# Side-chain changes in a nanobody against an Aquificota cupin

The target was a cupin domain-containing protein from Aquificota: MIIKPDITKFSDEKVLTELIISVNEFRLVHFYLKTGQKVNLHASKSHVLTTVLVGKGKFFIDNEENFEILNTGQSIYYKPQQPHGFEALEDMIVQAIISPNPQQKLSL

The starting binder was a nanobody (VHH): QLQLVESGGGLVQAGGSLRLSCTASGSYAGIGWFRQGPGKEREFVAYITNSGIEIYYADSVKGRFTISRDNAKNTLYLQMNSLKSEDTAVYYCAADEDITSYKIVWGKGTRVTVSS

A model of the two together, with the target as the first chain:
């Protein structure tokens, strides 16, 4: 299966989230953010690896004052329970891999 | 808050077919069907991610049941063919509401009875 972001999927109203894969071992998610849109600080019990597929954004680490700016092709890793989020500086597509799947009640 | 409403349950003879519907009041990350037969634990039936790229089935229903969506109506379907008495259950629609919260939303269920 080839996984490919679709640059036509951005929404003016909100961050669009697409769950691509959801197996026991991991989830794969695409986030579509227009410039200025934000995924607020949150934490997962799982490991989170995020990659900028398209664009550029701020990637928050523990709080919104501590961040790294990531460009296309760059990734950041968040530890279990580590607060994280991100804000688009350009129209941005983010791929998140979350392992293990934190929602096991809805998977095989 | 997200609400899920199932419909389409009823009485059907073994070997017959039935289509269940689940209308969602909002968005979700993934959605699927679960069932609870008499005296049994609730079990997984089928699940589709909101991208529609991946569809998952329990082994017991593979080749007989088909999950699908009508995005314009925000409605999930379960086409159930070649029904067996062991498919008798209350069928629940369930959704993974938001990717960051992991909250599960359940419908009230619709009853399916398969007679011999």
């Amino acid at each position: 299966m080839i996984i490919k972001p679709d640059i036509t999927k951005f929404s003016d109203e909100k961050v669009l989230t697409e769950l691509i894969i959801s197996v026991n071992e991991f989830r794969l998610v695409h986030f579509y953010l227009k410039t200025g849109q934000k995924v607020n600080l949150h934490a997962s019990k799982s490991h989170v690896l995020t990659t900028v597929l398209v664009g550029k954004g701020k990637f928050f680490i523990d709080n919104e004052e501590n961040f790294e700016i990531l460009n296309t092709g760059q990734s950041i890793y968040y530890k279990p329970q580590q607060p994280h989020g991100f804000e688009a500086l350009e129209d941005m597509i983010v791929q998140a891999i979350i392992s293990p799947n934190p929602q096991q009640k809805l998977s095989l | 808050q997200l609400q899920l409403v199932e419909s389409g349950g009823g009485l059907v003879q073994a070997g017959g077919s039935l289509r269940l519907s689940c209308t969602a009041s909002g968005s979700y990350a993934g959605i699927g069907w679960f069932r609870q037969g008499p005296g049994k634990e609730r079990e997984f039936v089928a699940y589709i991610t909101n991208s529609g790229i991946e569809i998952y089935y329990a082994d017991s229903v593979k080749g007989r049941f088909t999950i699908s969506r009508d995005n314009a109506k925000n409605t999930l379907y379960l086409q159930m063919n070649s029904l067996k008495s062991e498919d008798t259950a209350v069928y629940y629609c369930a959704a993974d509401e938001d990717i960051t919260s992991y909250k599960i939303v359940w419908g009230k269920g619709t009853r399916v009875t398969v007679s011999s």

The site included the target's strand from Thr17 to Ser22, neighbouring strand residues such as Arg27 and Phe31, and loops at the N-terminus, at His42 and in the C-terminal tail. Numbering is sequential along each chain and follows no antibody scheme. Every structure and outcome here was a computer prediction, with nothing measured at the bench.

Design 1. Tyr56His and Asp96Glu were made in the starting binder. Tyr56 had hydrogen-bonded to the backbone of target Ser22 and touched Val23, while Asp96 had a salt bridge to target Arg27 and lay against Gln103 and Leu106. The pair ranked better and became the current lead. Both polar links survived, and binder Glu54 gained a bond to the target's Ser22 backbone. Glutamate's longer reach may have suited the salt bridge, but neither change was tested alone.

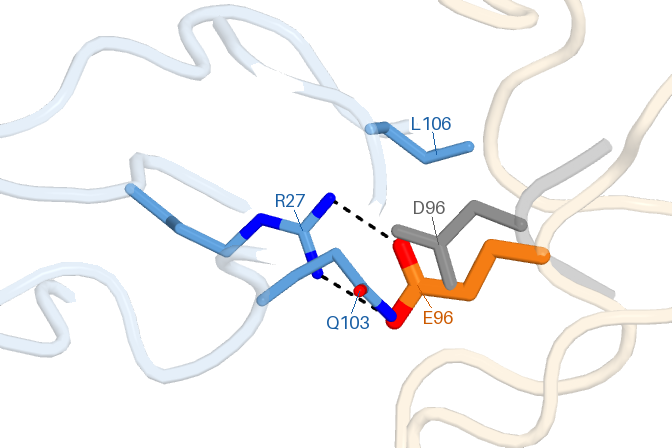
Asp96Glu beside target Arg27, Gln103 and Leu106, with the old side chain gray, the new one orange and target residues blue. The close-ups each come from a single predicted structure, whose polar contacts are dashed; the text follows the consensus of the predictions, so the two can differ.

Design 2. Ala29Arg, Ser51Met and Glu54Asp came together. Ala29 had rested on target Leu19, and the binder's Ser51 and Glu54 had bonded to the target backbone at Leu19 and Ser22, respectively. The design ranked far worse than the current lead. No reliable binding arrangement emerged, so crowding or lost hydrogen bonds along the strand could only be guessed at.

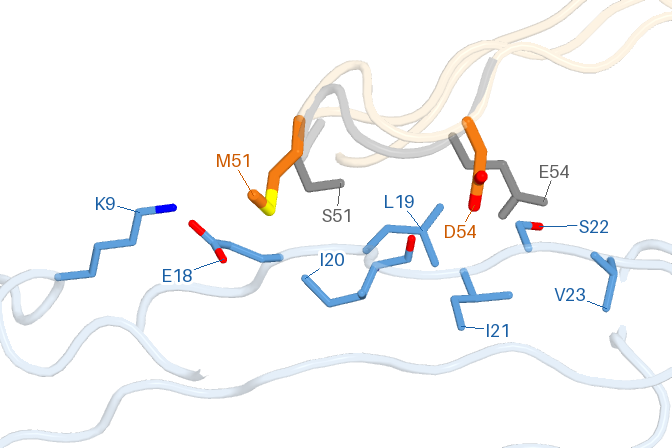
Ser51Met and Glu54Asp along target residues Glu18 to Val23.

Design 3. Glu96Ala, Thr100Pro and Tyr102Leu replaced, in order, the salt bridge partner of target Arg27, a contact with target His42 and one with target Pro102. The predicted effect was strongly negative. The binder could not be placed with confidence. Alanine cannot form a salt bridge and proline restricts the backbone, but any of the three changes could have been responsible.

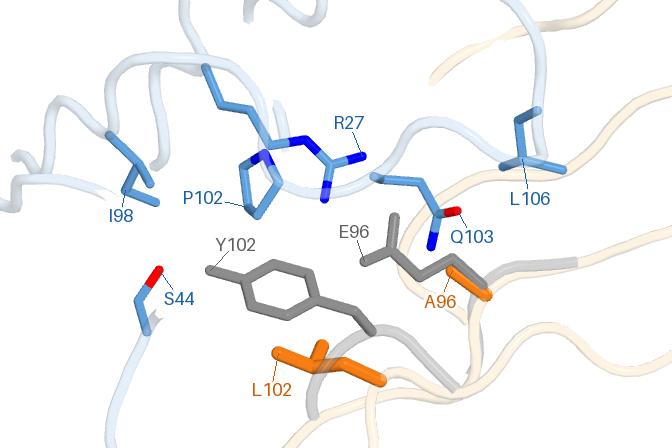
Tyr102Leu and Glu96Ala, overlaid on the earlier design's pose, near target Arg27, Pro102 and Gln103.

Design 4. Tyr47Ser, Tyr102Phe and Ile104Pro all faced the target's tail, where the old side chains had touched Leu106, Pro102 and the Gln103, Lys105 and Leu106 group, respectively. This combination underperformed badly in silico. Its position on the target was uncertain, though a small serine and a rigid proline may have taken support away from the tail.

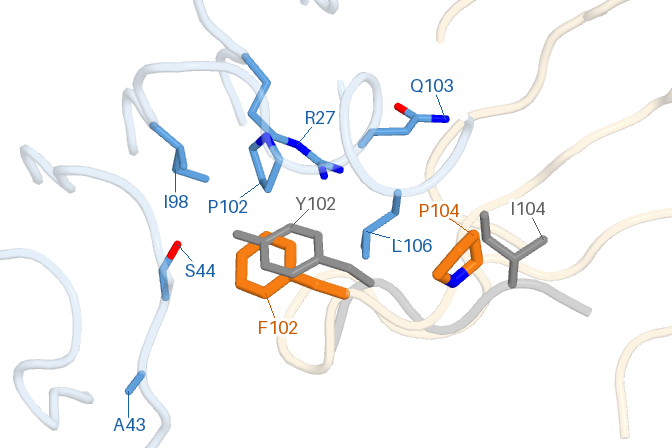
Tyr102Phe and Ile104Pro near target Pro102, Gln103 and Leu106.

Design 5. Ala94Pro was paired with Ile99Leu. Ala94 had only grazed target Leu106, while Ile99 had sat among target Thr17, Leu19, Val29 and Phe31. The modelled interaction got weaker. Pro94 made fuller contact with target Leu106, but Leu99 missed target Phe31. Losing that aromatic neighbour may have mattered, as may proline's constraint on the backbone.

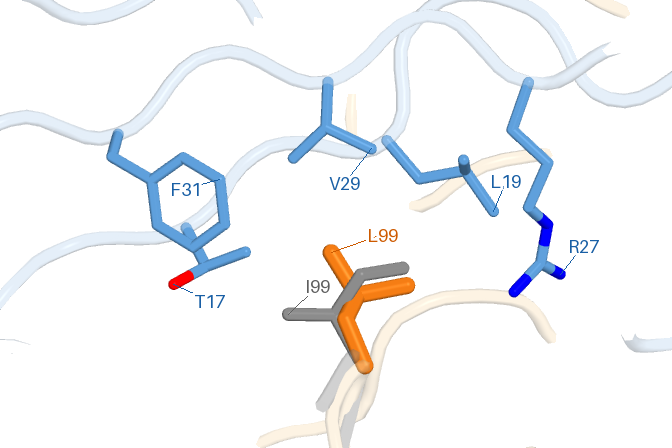
Ile99Leu among target Thr17, Leu19, Val29 and Phe31.

Design 6. The changes were Tyr47Phe, Ser51Arg and His56Gly. Tyr47 had leaned on target Leu106, and the other two had bonded to the target backbone at Leu19 and Ser22. The result ranked worse. Phe47 kept its contact and Arg51 formed a salt bridge with target Glu18, but both backbone bonds disappeared. The new charge pair apparently did not make up for the losses.

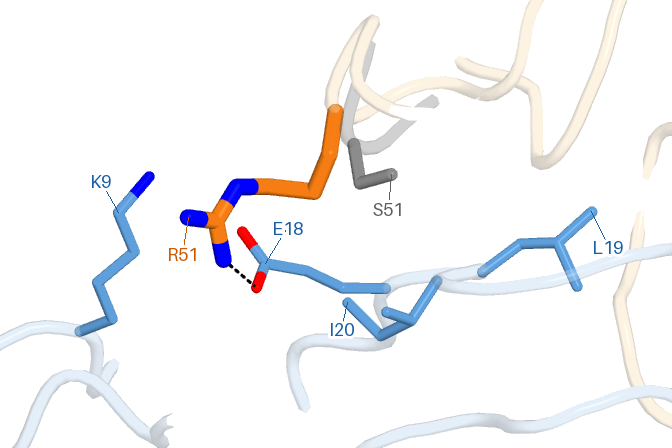
Ser51Arg beside target Glu18, Leu19 and Ile20.

Design 7. Ala29Leu, on its own, enlarged a side chain that had touched target Leu19. It was predicted to be advantageous and was carried into the current lead. Leu29 reached target Thr17 as well as Leu19, probably covering more of the strand with nonpolar surface.

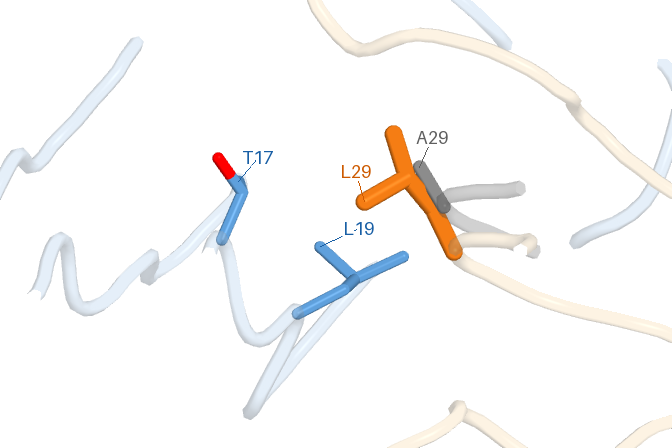
Ala29Leu next to target Thr17 and Leu19.

Design 8. Thr49Leu accompanied Ile99Phe. Thr49 had bonded to the backbone of target Leu19, and Ile99 now lay against target Thr17, Arg27 and Phe31. The design outperformed the current lead in silico and replaced it. Leu49 traded its hydrogen bond for contact along target Leu19 to Ser22, Phe99 met target Phe31 and His42, and binder Glu96 gained a bond to target Gln103. Contact between rings was one plausible benefit.

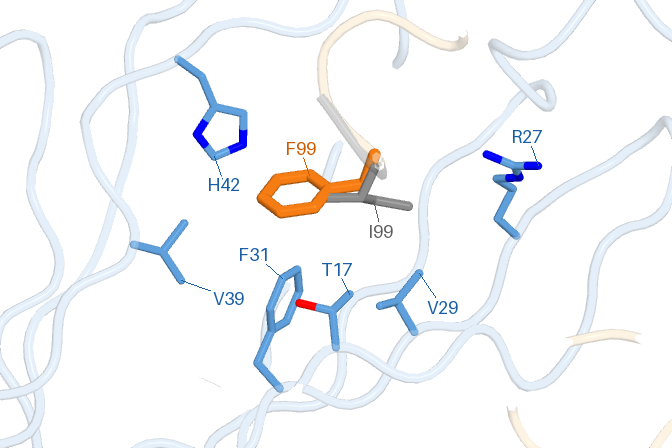
Ile99Phe among target Thr17, Arg27, Phe31 and His42.

Design 9. Phe99Ile removed the ring that had touched target Phe31 and His42. The ranking was essentially unchanged, and the current lead kept Phe99. Ile99 contacted target Thr17, Val29 and Phe31, so either side chain seemed to fit, and the ring alone did not explain design 8. Both reached target Phe31, which leucine had missed.

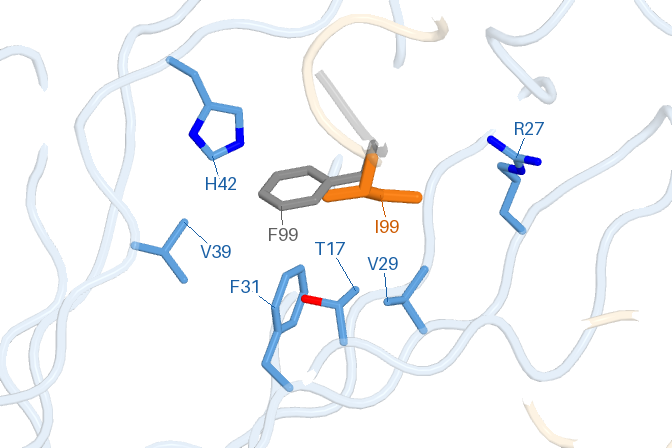
Phe99Ile among target Thr17, Val29, Phe31 and His42.

Design 10. Tyr47Phe was combined with Asn50Val. Tyr47 had rested on target Leu106 and Leu108, while Asn50 had bonded to the target backbone at Thr17 and Leu19. The pair was predicted to be highly damaging. There was no trustworthy complex to inspect. Valine's side chain cannot hydrogen-bond, which suggested a cause, although Phe47 had also appeared in the lower-ranked design 6.

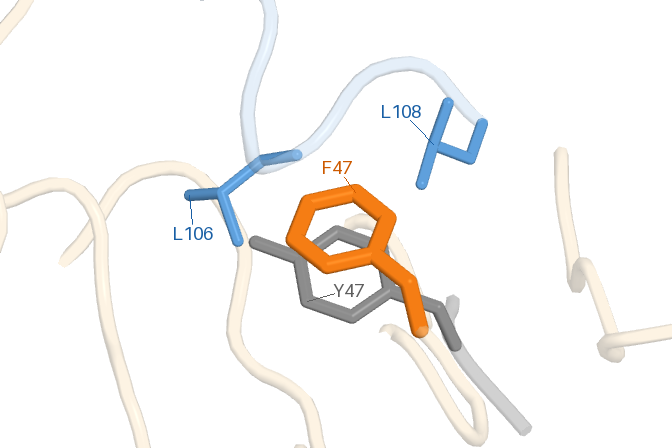
Tyr47Phe beside target Leu106 and Leu108.

Design 11. Ile104Leu moved the branch point of a side chain touching target Lys105 and Leu106. It was predicted to be tolerated, ranking about level, and was not kept. Leu104 retained only the contact with target Lys105, while binder His56 regained its bond to the target's Ser22 backbone, perhaps balancing the loss.

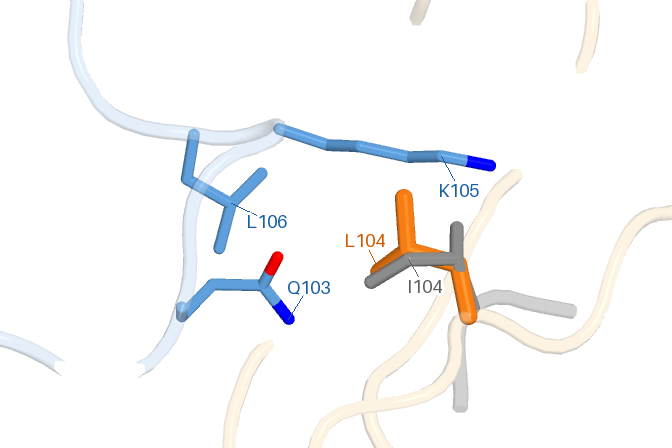
Ile104Leu near target Gln103, Lys105 and Leu106.

Design 12. Ile53Leu came with Tyr102Lys. Ile53 had touched target Met1 and Ile20, and Tyr102 had lain against target Pro102 and Gln103. The predicted effect was negative. Leu53 kept the same partners, but Lys102 no longer nestled against target Gln103, and binder Glu96 lost its bond to that residue. The new positive charge may have disturbed this polar cluster.

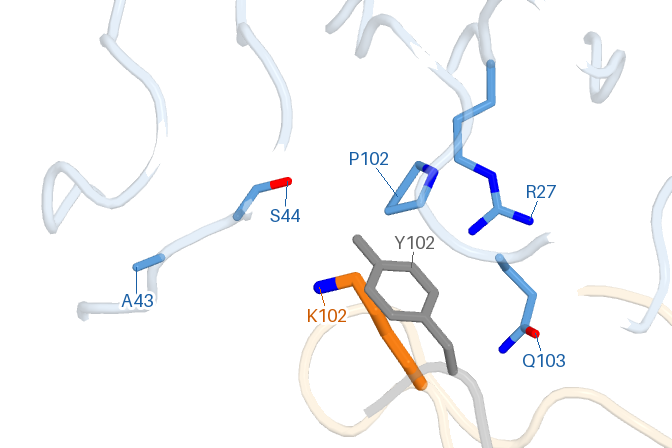
Tyr102Lys near target Arg27, Pro102 and Gln103.

Design 13. Leu49Thr and His56Tyr restored two starting residues, alongside Thr100Phe. Leu49 had stretched along target Leu19 to Ser22, His56 had just brushed target Ser22, and Thr100 had touched target His42. The modelled interaction got stronger, making this the current lead. Thr49 and Tyr56 bonded to the target backbone at Leu19 and Ser22, while Phe100 covered target Val39 and His42. The bonds, the broader nonpolar contact or both could have helped.

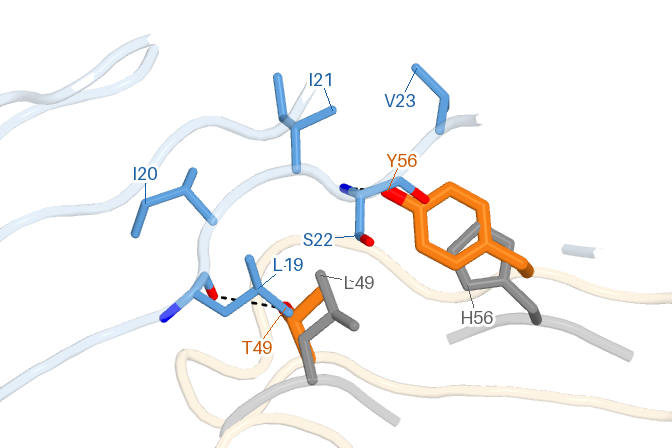
Leu49Thr and His56Tyr along target Leu19 to Val23.

Design 14. Ile53Tyr enlarged a residue touching target Met1 and Ile20, while Tyr102Gly removed a ring resting on target Pro102. This design ranked better and took over as the current lead. Tyr53 added contact with target Ile3 and a bond to the target's Lys4 backbone. Gly102 kept the bond from its own backbone to target Gln103, suggesting that the ring was dispensable in this setting.

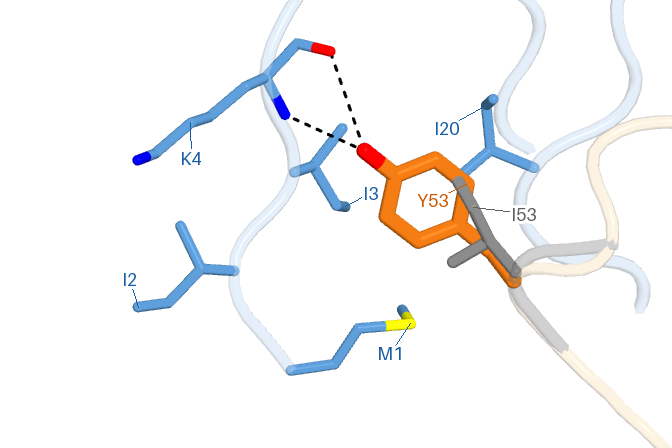
Ile53Tyr beside target Met1, Ile3, Lys4 and Ile20.

Design 15. Asn50Asp, Ser51Arg and Glu54Lys altered the charges facing the strand. Asn50 and Ser51 had bonded to its backbone, and Glu54 had touched target Met1 and Ile21. The predicted effect was roughly neutral, so the current lead stayed. The binder shifted, with Arg51 forming a salt bridge to target Glu18, Asp50 placing a like charge near that same glutamate, and Lys54 bonding to the target's Leu19 backbone. Gains and losses may have cancelled.

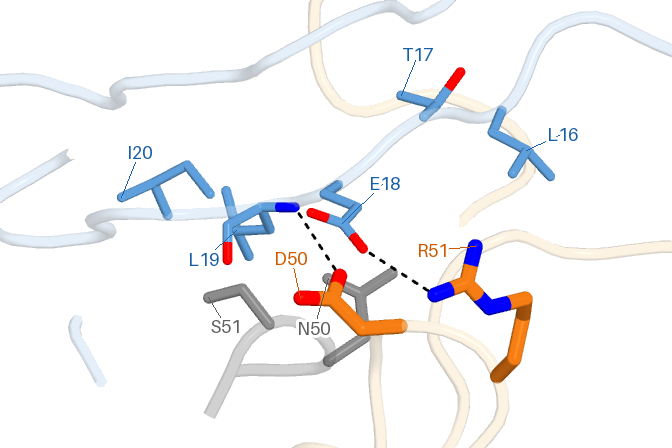
Asn50Asp and Ser51Arg along target Leu16 to Ile20.

Design 16. Tyr56Gln was joined by Ile104Tyr. Tyr56 had bonded to the backbone of target Ser22, and Ile104 had lain against target Gln103, Lys105 and Leu106. In silico, the design underperformed by a wide margin. Gln56 kept its bond, but Tyr104 lost target Lys105, binder Phe44 lost target Leu108, and binder Glu96 lost its bond to target Gln103. The bulky ring may have unsettled the tail, though it was not tested alone.

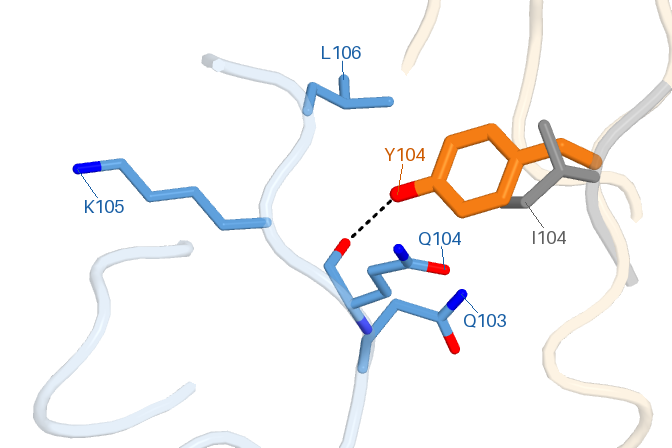
Ile104Tyr beside target Gln103 to Leu106.

Design 17. Tyr53Leu replaced the ring that had touched target Met1, Ile3 and Ile20 and bonded to the target's Lys4 backbone. It ranked about the same and was not adopted. Leu53 touched only target Ile20, so the contacts did not explain the level result. This cast doubt on crediting design 14 to tyrosine's extra reach.

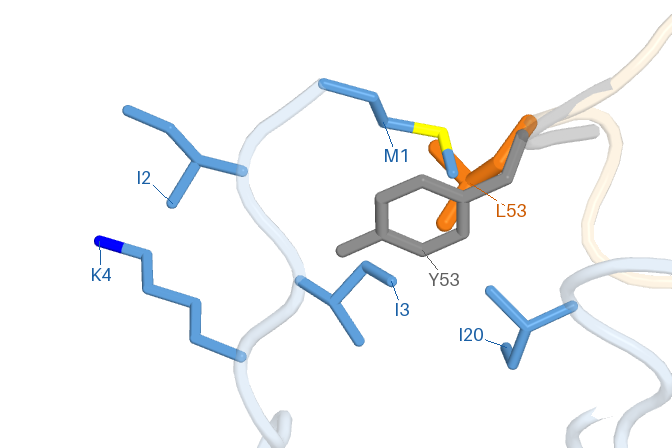
Tyr53Leu near target Met1, Ile3, Lys4 and Ile20.

The best overall was design 14, which ranked far better than the start and had a confidently predicted interface. It carried Ala29Leu, Ile53Tyr, Asp96Glu, Ile99Phe, Thr100Phe and Tyr102Gly.

Its sequence was: QLQLVESGGGLVQAGGSLRLSCTASGSYLGIGWFRQGPGKEREFVAYITNSGYEIYYADSVKGRFTISRDNAKNTLYLQMNSLKSEDTAVYYCAAEEDFFSGKIVWGKGTRVTVSS

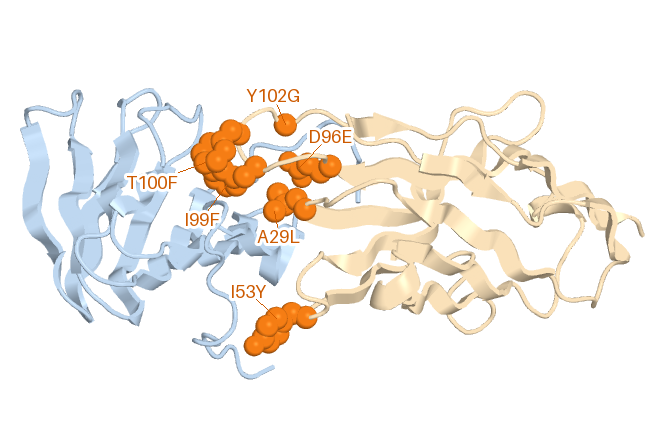
The whole final complex, with the target pale blue, the binder pale orange and side chains that differ from the start as orange spheres.

The predictions favored a binder that met the target's Thr17 to Ser22 backbone with hydrogen-bonding side chains, here Thr49, Asn50, Ser51 and Tyr56, although leucine at 49 and histidine at 56 also appeared in leads. Around these they favored nonpolar contact: leucine at binder position 29 against target Thr17 and Leu19, phenylalanine or isoleucine at 99 against target Phe31, and possibly phenylalanine at 100 over target Val39 and His42. Binder position 53 accepted tyrosine or leucine.

Toward the target's tail, the predictions favored an acidic residue at binder position 96 to pair with target Arg27, and isoleucine or leucine at 104. The binder's Phe34, Phe44 and Tyr47 supported target Leu106 and Leu108, and glycine sufficed at binder position 102, where the backbone made the bond. The things to avoid, all inferred from combined changes, were removing hydrogen bonds to the strand without replacing them, losing the acid at 96, introducing proline at 94, 100 or 104, and placing lysine at 102 or a bulky ring at 104.